Student: The target is a Cyanovirin-N domain-containing protein from Cordycipitaceae.

Target sequence: MHFTTHLLAALAASAGAVSASAQCSNFLGSCSGMELRFLGDNGGEPWLHANGGCGDNNGGKSYGFFDLNSKFTNHNGNLAQSDEGGFGHSCRNIRYENGVLTAECGDNNGGTPTTSINLNEYICNINGQLECF

Starting nanobody, numbered sequentially: QVQLQESGGGSVQAGGSLTLSCAASGYTPSIYTMGWFRQAPGKENEGVAAILLKYGFTTYADSVKGRFTISRDNAKDTVYLRMNSLKPEDTAIYYCASVVYDPRTGRNYRYWGQGTQVTVSS

Here is the predicted structure of the unmutated complex.
Amino acid sequence: MHFTTHLLAALAASAGAVSASAQCSNFLGSCSGMELRFLGDNGGEPWLHANGGCGDNNGGKSYGFFDLNSKFTNHNGNLAQSDEGGFGHSCRNIRYENGVLTAECGDNNGGTPTTSINLNEYICNINGQLECF
Amino acid sequence: QVQLQESGGGSVQAGGSLTLSCAASGYTPSIYTMGWFRQAPGKENEGVAAILLKYGFTTYADSVKGRFTISRDNAKDTVYLRMNSLKPEDTAIYYCASVVYDPRTGRNYRYWGQGTQVTVSS
């Protein structure tokens, strides 16, 4: 009995996916009509919406949503990618243009410097679905 | 796993209306998005409408805006596609789809229904 027939693919995928910093990127290459939406009460939560759709593996389109507050954080006045999330709690004037998320975010010194992050370096389109991993 | 069942397809004359339903069952509390796709003969599968269930936010393909409305039943894991002012080019198999977040993997997964035929005659 041999348990090794799929070992190579699993190990390669695990090592490559975990170790590659830019593996999930370039949603702008296959998504269009990207917009920032604030959804829910009290000014709303920041969501990325593909109003023009994201291409899938079969030549079609899917209309996707992405919870920015789930994957981006405020690290001492700097936007950063982190599964901790929560940047919307301590950032104001949140805005989006051409893949770049910009906000004024609280720092540890009582300031609120302007900070930006290029979402195209962190968000990808997997078969019509926006992801960040 | 999530199971999706479409209903409400059929034949209508141009200018007519139909309402499609999609009922979800199985592991439904984690459904993130529900929506509709269509595939006409010899054409690519295309997204038609979607709803982000947490907030009820809707989005539509340009080809159906103003004619189609996606909605949900607050008491059920069911979404509807009300299709008004139907045109022959709306003829297709319509598929329900859902997106489920799996906290074990941190990833989203898409599930498909079996499809329901809509035919619009001139």

The structures and binding changes here all come from computation, with nothing measured in the lab.

If we introduce Leu52Ile, should we expect the binder to improve?

Tutor: No, expect a decline. In CDR2, either side chain rests against the target's Trp47 and Phe65, but the binder's Thr59 loses a hydrogen bond to target His49, and its Arg107 loses a salt bridge to target Glu131. Isoleucine branches nearer the backbone, which may nudge the fit.

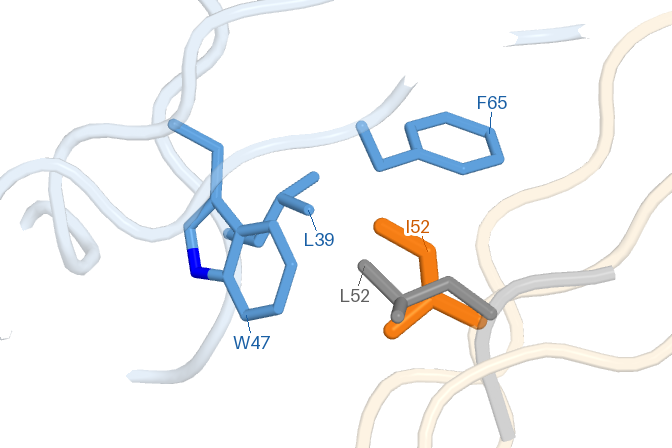
Leu52Ile beside target Leu39, Trp47 and Phe65, with the old side chain gray, the new one orange and target residues blue. Each close-up shows one of several predicted models, with close polar atoms joined by dashes; the text counts only contacts that most of the models share.

Student: Ala50Ile: keep or toss, binding-wise?

Tutor: Toss; predicted binding worsens. This CDR2 position only grazes the target's Tyr63 and Phe65, even with the added bulk. Binder Arg110 gains contact with target Gln129, so the contacts don't explain the decline.

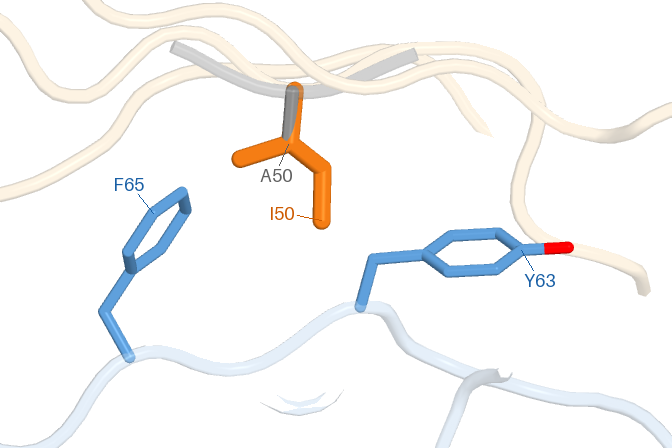
Ala50Ile near target Tyr63 and Phe65.

Student: How does binding shift, if at all, with Ser30Gly/Thr58Pro?

Tutor: It shifts upward in the prediction, making this the baseline. Neither position, in CDR1 and CDR2 respectively, holds a steady target contact before or after. Binder Arg107 settles against target Glu131, while binder Thr59 leaves target Phe65. Altered loop flexibility could be responsible, but neither swap can be credited alone.

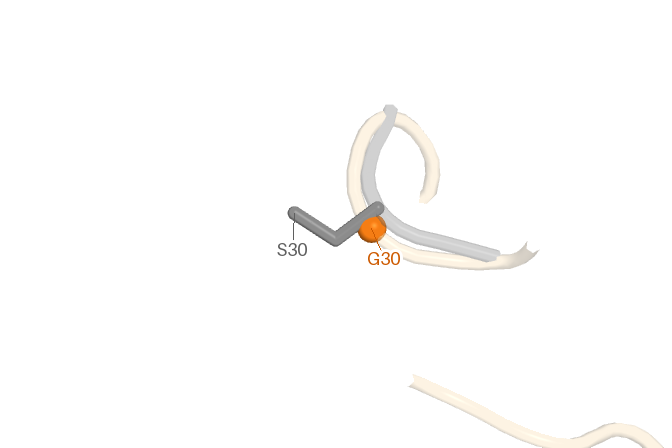
Ser30Gly, with the old binder laid onto the new pose and no target residue close enough to draw.

Student: How would you classify Tyr55Leu/Tyr111Ala for affinity?

Tutor: Strongly affinity-reducing, as modelled, with no reliable placement of the binder. In the baseline, Tyr55 in CDR2 lies against the target's Leu39, Gly40 and Trp47, while Tyr111 in CDR3 has no steady contact. Losing the ring at 55 is a plausible cause, though either swap could contribute.

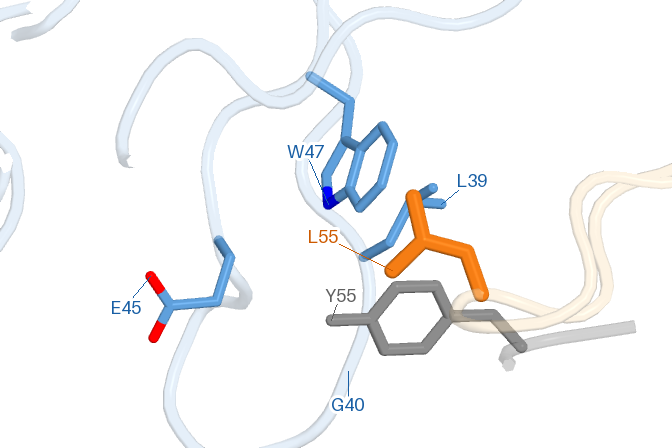
Tyr55Leu laid onto the earlier pose, near target Leu39, Gly40 and Trp47.

Student: Is complex formation favoured or disfavoured by Arg110Trp?

Tutor: Neither, by the prediction, so the baseline stays. Tryptophan gives up this CDR3 arginine's hydrogen bond to target Ser62 but still touches target Gln129, and binder Thr59 regains target Phe65. That hydrogen bond seems dispensable here.

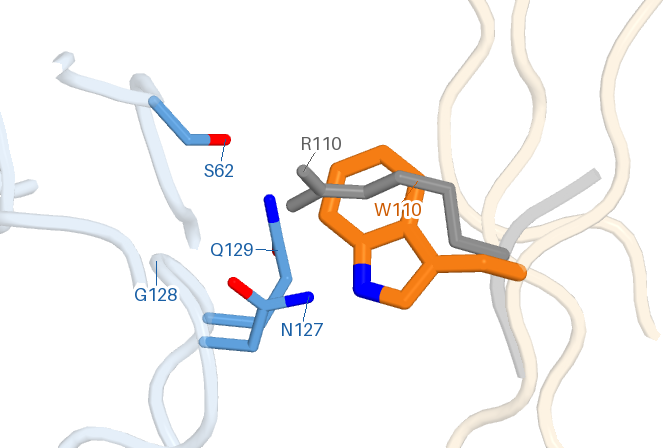
Arg110Trp near target Ser62 and Gln129.

Student: Should we expect an improvement from Tyr111Lys?

Tutor: No, expect weaker binding. Neither residue touches the target steadily. Binder Thr59 regains target Phe65, but binder Arg107 packs less against target Glu131. The tyrosine may help hold CDR3 in shape.

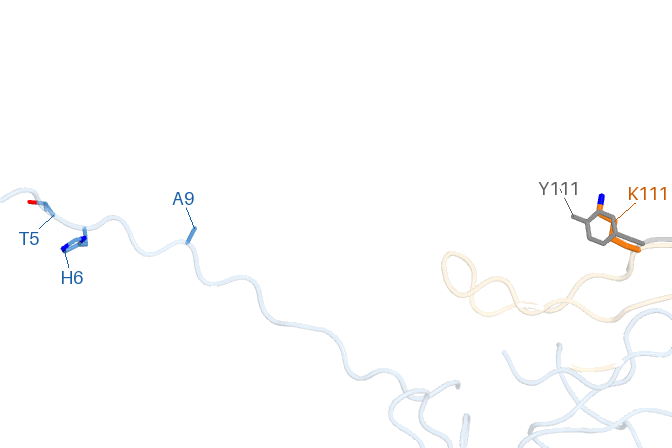
Tyr111Lys with target Thr5, His6 and Ala9.

Student: Keep or toss Tyr32Lys?

Tutor: Keep; computed binding improves, and this becomes the baseline. The CDR1 tyrosine only brushes target Phe65. Lysine lies against target Trp47 and hydrogen-bonds to the Phe65 backbone, probably because its flexible chain can follow a ring while its amine reaches a carbonyl.

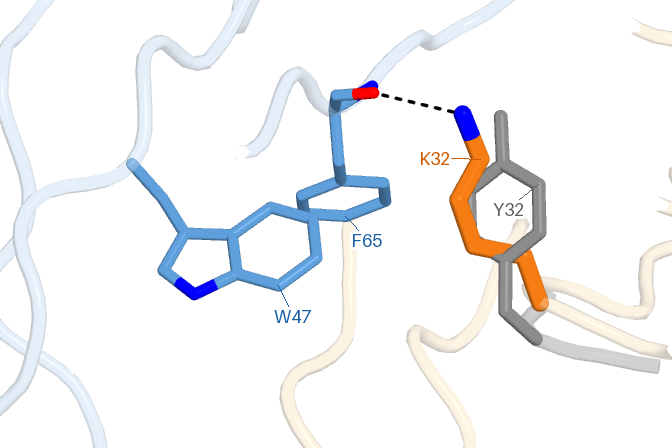
Tyr32Lys beside target Trp47 and Phe65.

Student: Could you tell me how binding shifts with Tyr55Lys?

Tutor: Sharply downward, in the prediction, and no dependable complex emerges. The target's Leu39, Gly40 and Trp47 offer a largely nonpolar surface, which a broad tyrosine ring presumably covers better than a slender, charged chain. This time position 55 changes alone, so the loss traces to it.

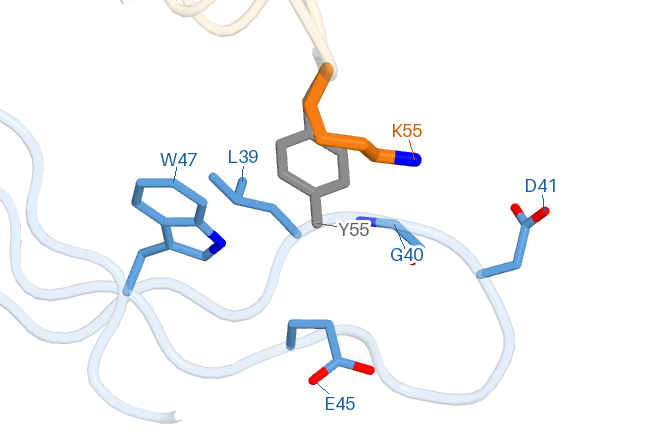
Tyr55Lys laid onto the earlier pose, near target Leu39, Gly40 and Trp47.

Student: Is Tyr55Asn/Thr59Val affinity-enhancing, affinity-reducing or neutral?

Tutor: Affinity-reducing by a large predicted margin, with the binder's position uncertain. Besides losing the ring at 55, it removes the hydroxyl of Thr59, a CDR2 residue that hydrogen-bonds to target His49 and touches target Asn51 and Tyr63. The two effects can't be separated.

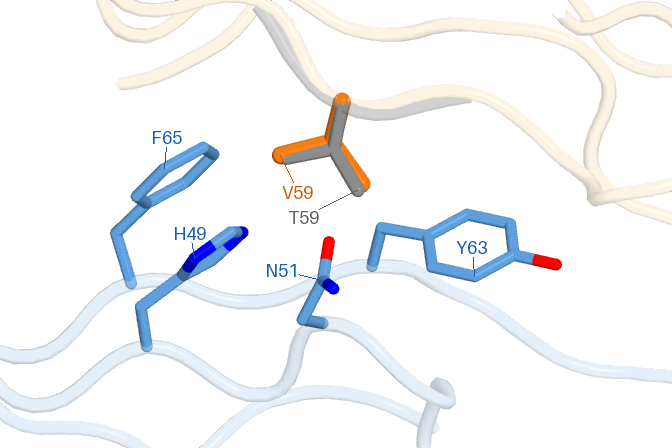
Thr59Val laid onto the earlier pose, among target His49, Asn51, Tyr63 and Phe65.

Student: Does Arg107Tyr favour or disfavour the complex?

Tutor: It is predicted to disfavour it. This CDR3 arginine lies against the target's Glu131 and Phe133 and forms a salt bridge with the glutamate. Tyrosine keeps only Phe133, suggesting that the charge pairing matters.

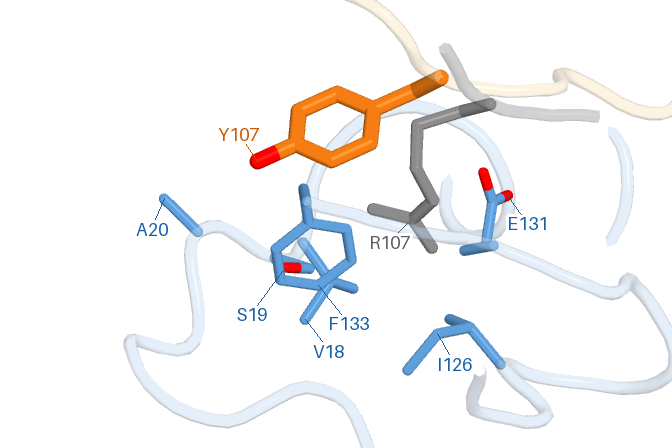
Arg107Tyr near target Glu131 and Phe133.

Student: If we introduce Val99Ile, should the binder improve?

Tutor: No, expect no meaningful change. Both residues at this CDR3 position touch target Gln129, and the extra carbon finds no new partner. We stay with valine.

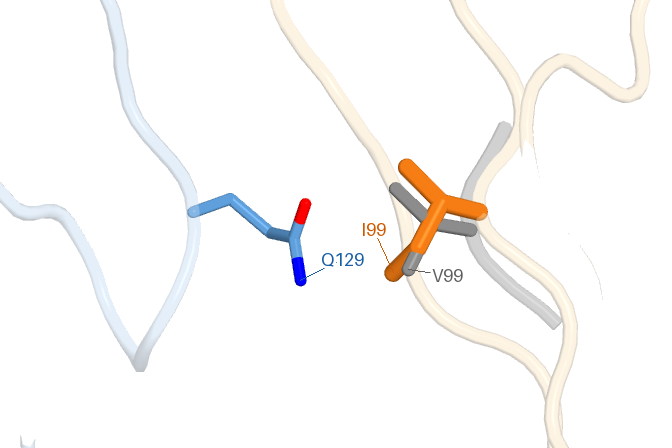
Val99Ile beside target Gln129.

Student: And Gly106Met, keep or toss?

Tutor: Either; modelled binding is about the same, so the baseline stands. Methionine reaches from CDR3 to target Asp83, where glycine has no steady contact, but binder Arg110 loses a hydrogen bond to the backbone of target Asn127. The changes may offset each other.

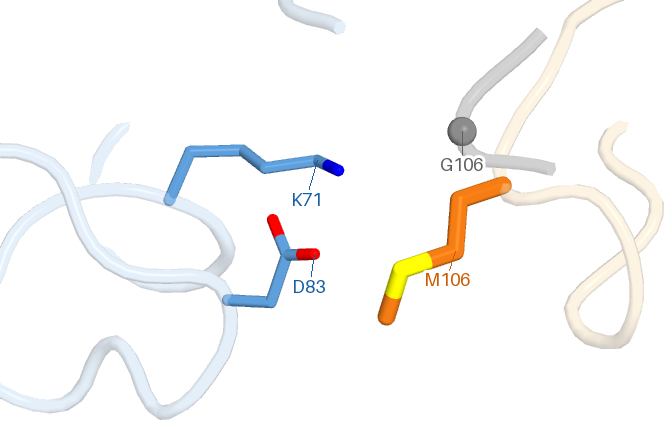
Gly106Met near target Lys71 and Asp83.

Student: Which way, if any, does Asn108Lys/Arg110His move binding?

Tutor: Far downward, as computed, and the binder shifts on the target. In CDR3, Asn108's hydrogen bonds to target Glu131 give way to one from lysine to the backbone of target Leu130. Histidine touches target Gln129 but lacks Arg110's bonds to target Ser62 and Asn127. Binder Arg107 also loses its salt bridge, and binder Lys32 its backbone bond. Since position 110 tolerates tryptophan, I suspect 108, though that swap isn't isolated.

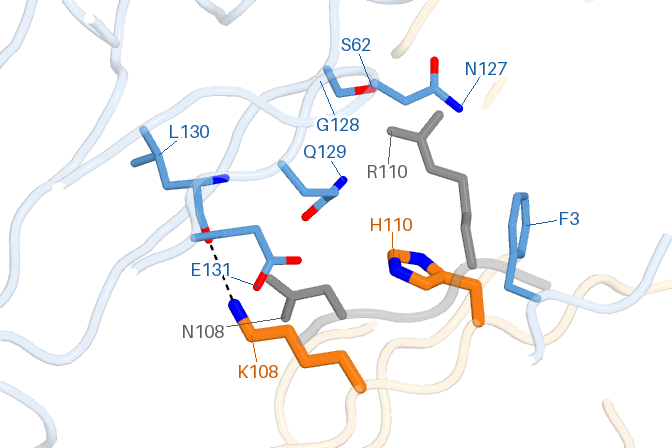
Asn108Lys/Arg110His near target Ser62, Asn127, Gln129, Leu130 and Glu131.

Student: Classify Leu52Phe/Val99Ile for me.

Tutor: Heavily affinity-reducing, in the prediction, without a trustworthy arrangement of the chains. Val99Ile alone is neutral, which points to Leu52Phe. A rigid ring may not fit where leucine meets the target's Trp47 and Phe65.

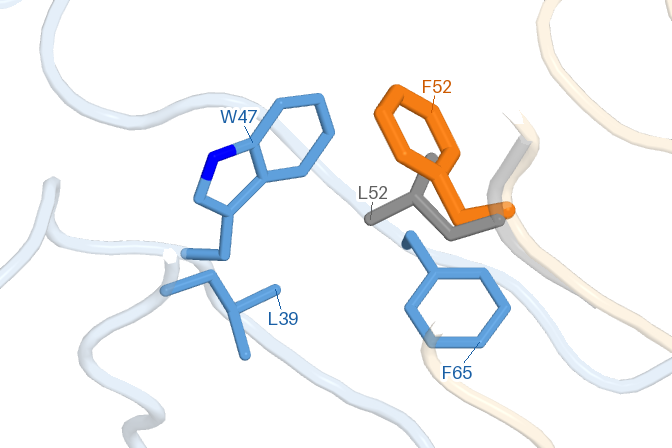
Leu52Phe laid onto the earlier pose, near target Leu39, Trp47 and Phe65.

Student: Is the complex favoured or disfavoured by Leu52Pro/Arg107Ile?

Tutor: Strongly disfavoured, as modelled, and the docking is unresolved. Proline could distort CDR2 beside target Trp47 and Phe65, and isoleucine has no charge to pair with target Glu131. Either might be to blame.

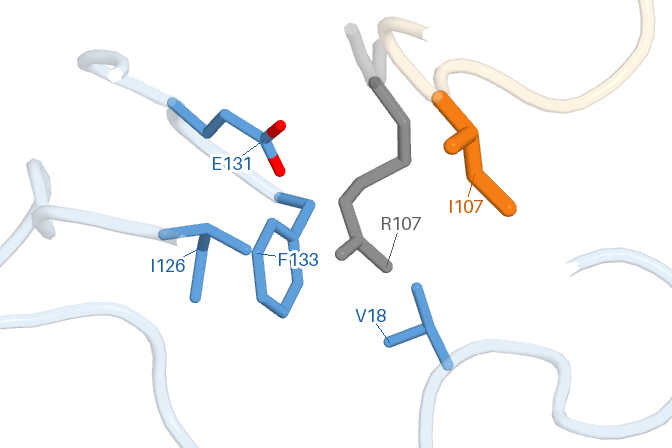
Arg107Ile laid onto the earlier pose, near target Glu131 and Phe133.

Student: Should we expect Leu52Phe/Arg107Lys to improve the binder?

Tutor: No, expect a steep decline, with no convincing bound position. Lysine preserves the charge that faces target Glu131, but it comes with the already suspect phenylalanine at 52, so this trial says little about lysine itself.

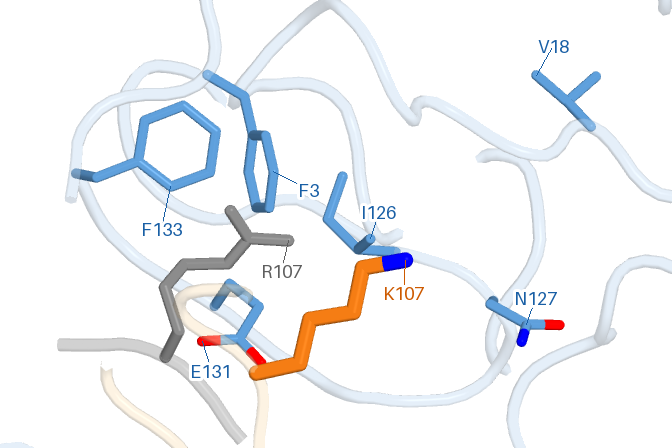
Arg107Lys near target Glu131 and Phe133.

Student: Tyr55His/Arg107Lys: keep or toss?

Tutor: Toss; predicted binding worsens greatly and the binder sits differently. Histidine still touches target Leu39 and Trp47, even hydrogen-bonding to the latter, but loses Gly40. Lysine holds neither target Glu131 nor Phe133, and binder Lys32, Glu44 and Ala61 lose contacts too. Keeping a ring and a charge seems insufficient, though each swap's share is unknown.

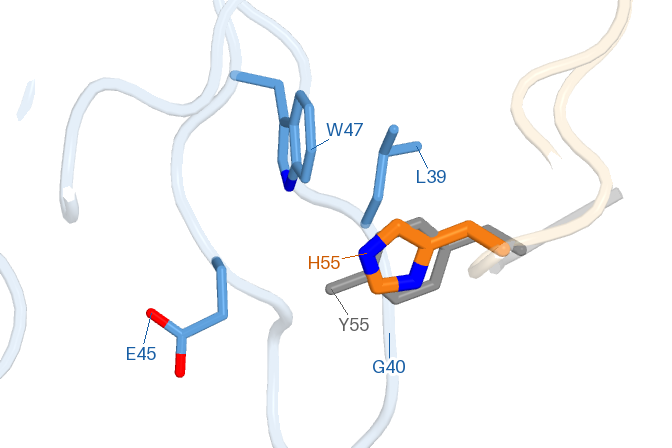
Tyr55His near target Leu39, Gly40 and Trp47.

Student: How does binding shift with Thr33Gln?

Tutor: Upward, by the prediction, and we carry it forward. The CDR1 threonine simply rests on target Phe65, whereas the longer glutamine hydrogen-bonds to the backbone of both Tyr63 and Phe65, a likely source of the gain. Binder Gly106 and Asn108 add backbone bonds to target Lys71 and Gln129 respectively, although binder Lys32 and Arg110 lose their bonds to the target backbone.

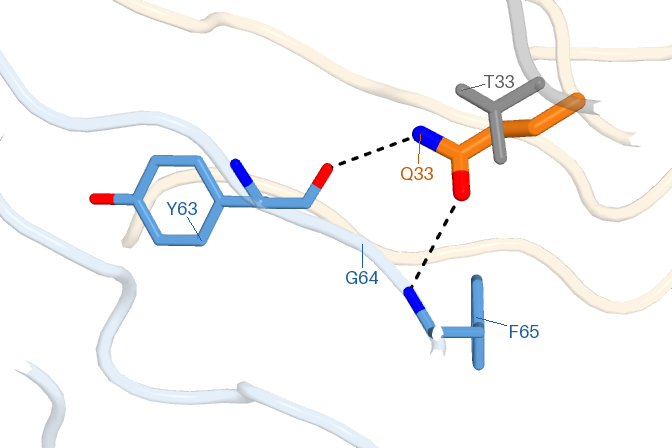
Thr33Gln beside target Tyr63, Gly64 and Phe65.

Student: Which design comes out best?

Tutor: The one carrying Ser30Gly/Tyr32Lys/Thr33Gln/Thr58Pro, predicted to bind far better than the start, with a confidently modelled interface.

Its sequence: QVQLQESGGGSVQAGGSLTLSCAASGYTPGIKQMGWFRQAPGKENEGVAAILLKYGFPTYADSVKGRFTISRDNAKDTVYLRMNSLKPEDTAIYYCASVVYDPRTGRNYRYWGQGTQVTVSS

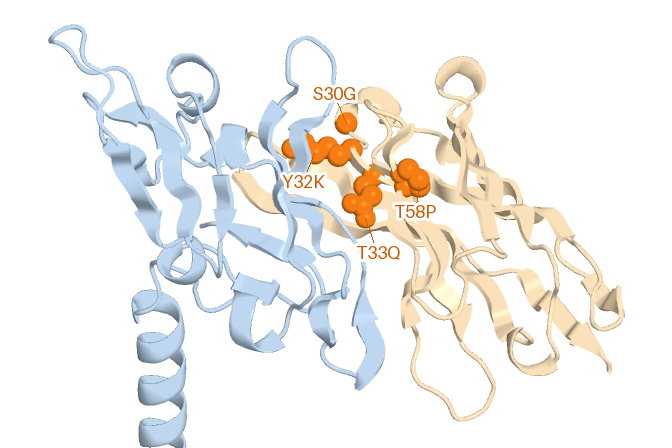
The final complex, with the target pale blue, the binder pale orange and side chains that differ from the start as orange spheres.

Student: So what does this target want from a binder?

Tutor: The predictions favor nonpolar and aromatic CDR2 side chains over the target's Leu39, Trp47 and Phe65: leucine at 52, tyrosine at 55, and Phe57, which goes untested. Beside them, they favor polar groups, with binder Gln33 reaching the target backbone and Thr59 bonding to target His49. Lysine beats tyrosine at 32, though its backbone bond doesn't persist, and Gly30 and Pro58 help as a pair.

In CDR3, they favor Arg107 against target Glu131 and Phe133, and probably Asn108 along target Gln129 and Glu131. The framework contributes untested contacts, including a backbone bond from binder Gly47 to target Lys61.

Binder positions 99, 106 and 110 each tolerate a larger residue without predicted gain. Avoid isoleucine at 50, and avoid replacing Leu52, Tyr55, Arg107 or even Tyr111, which has no steady target contact: every variant that changes one of them is predicted to bind worse.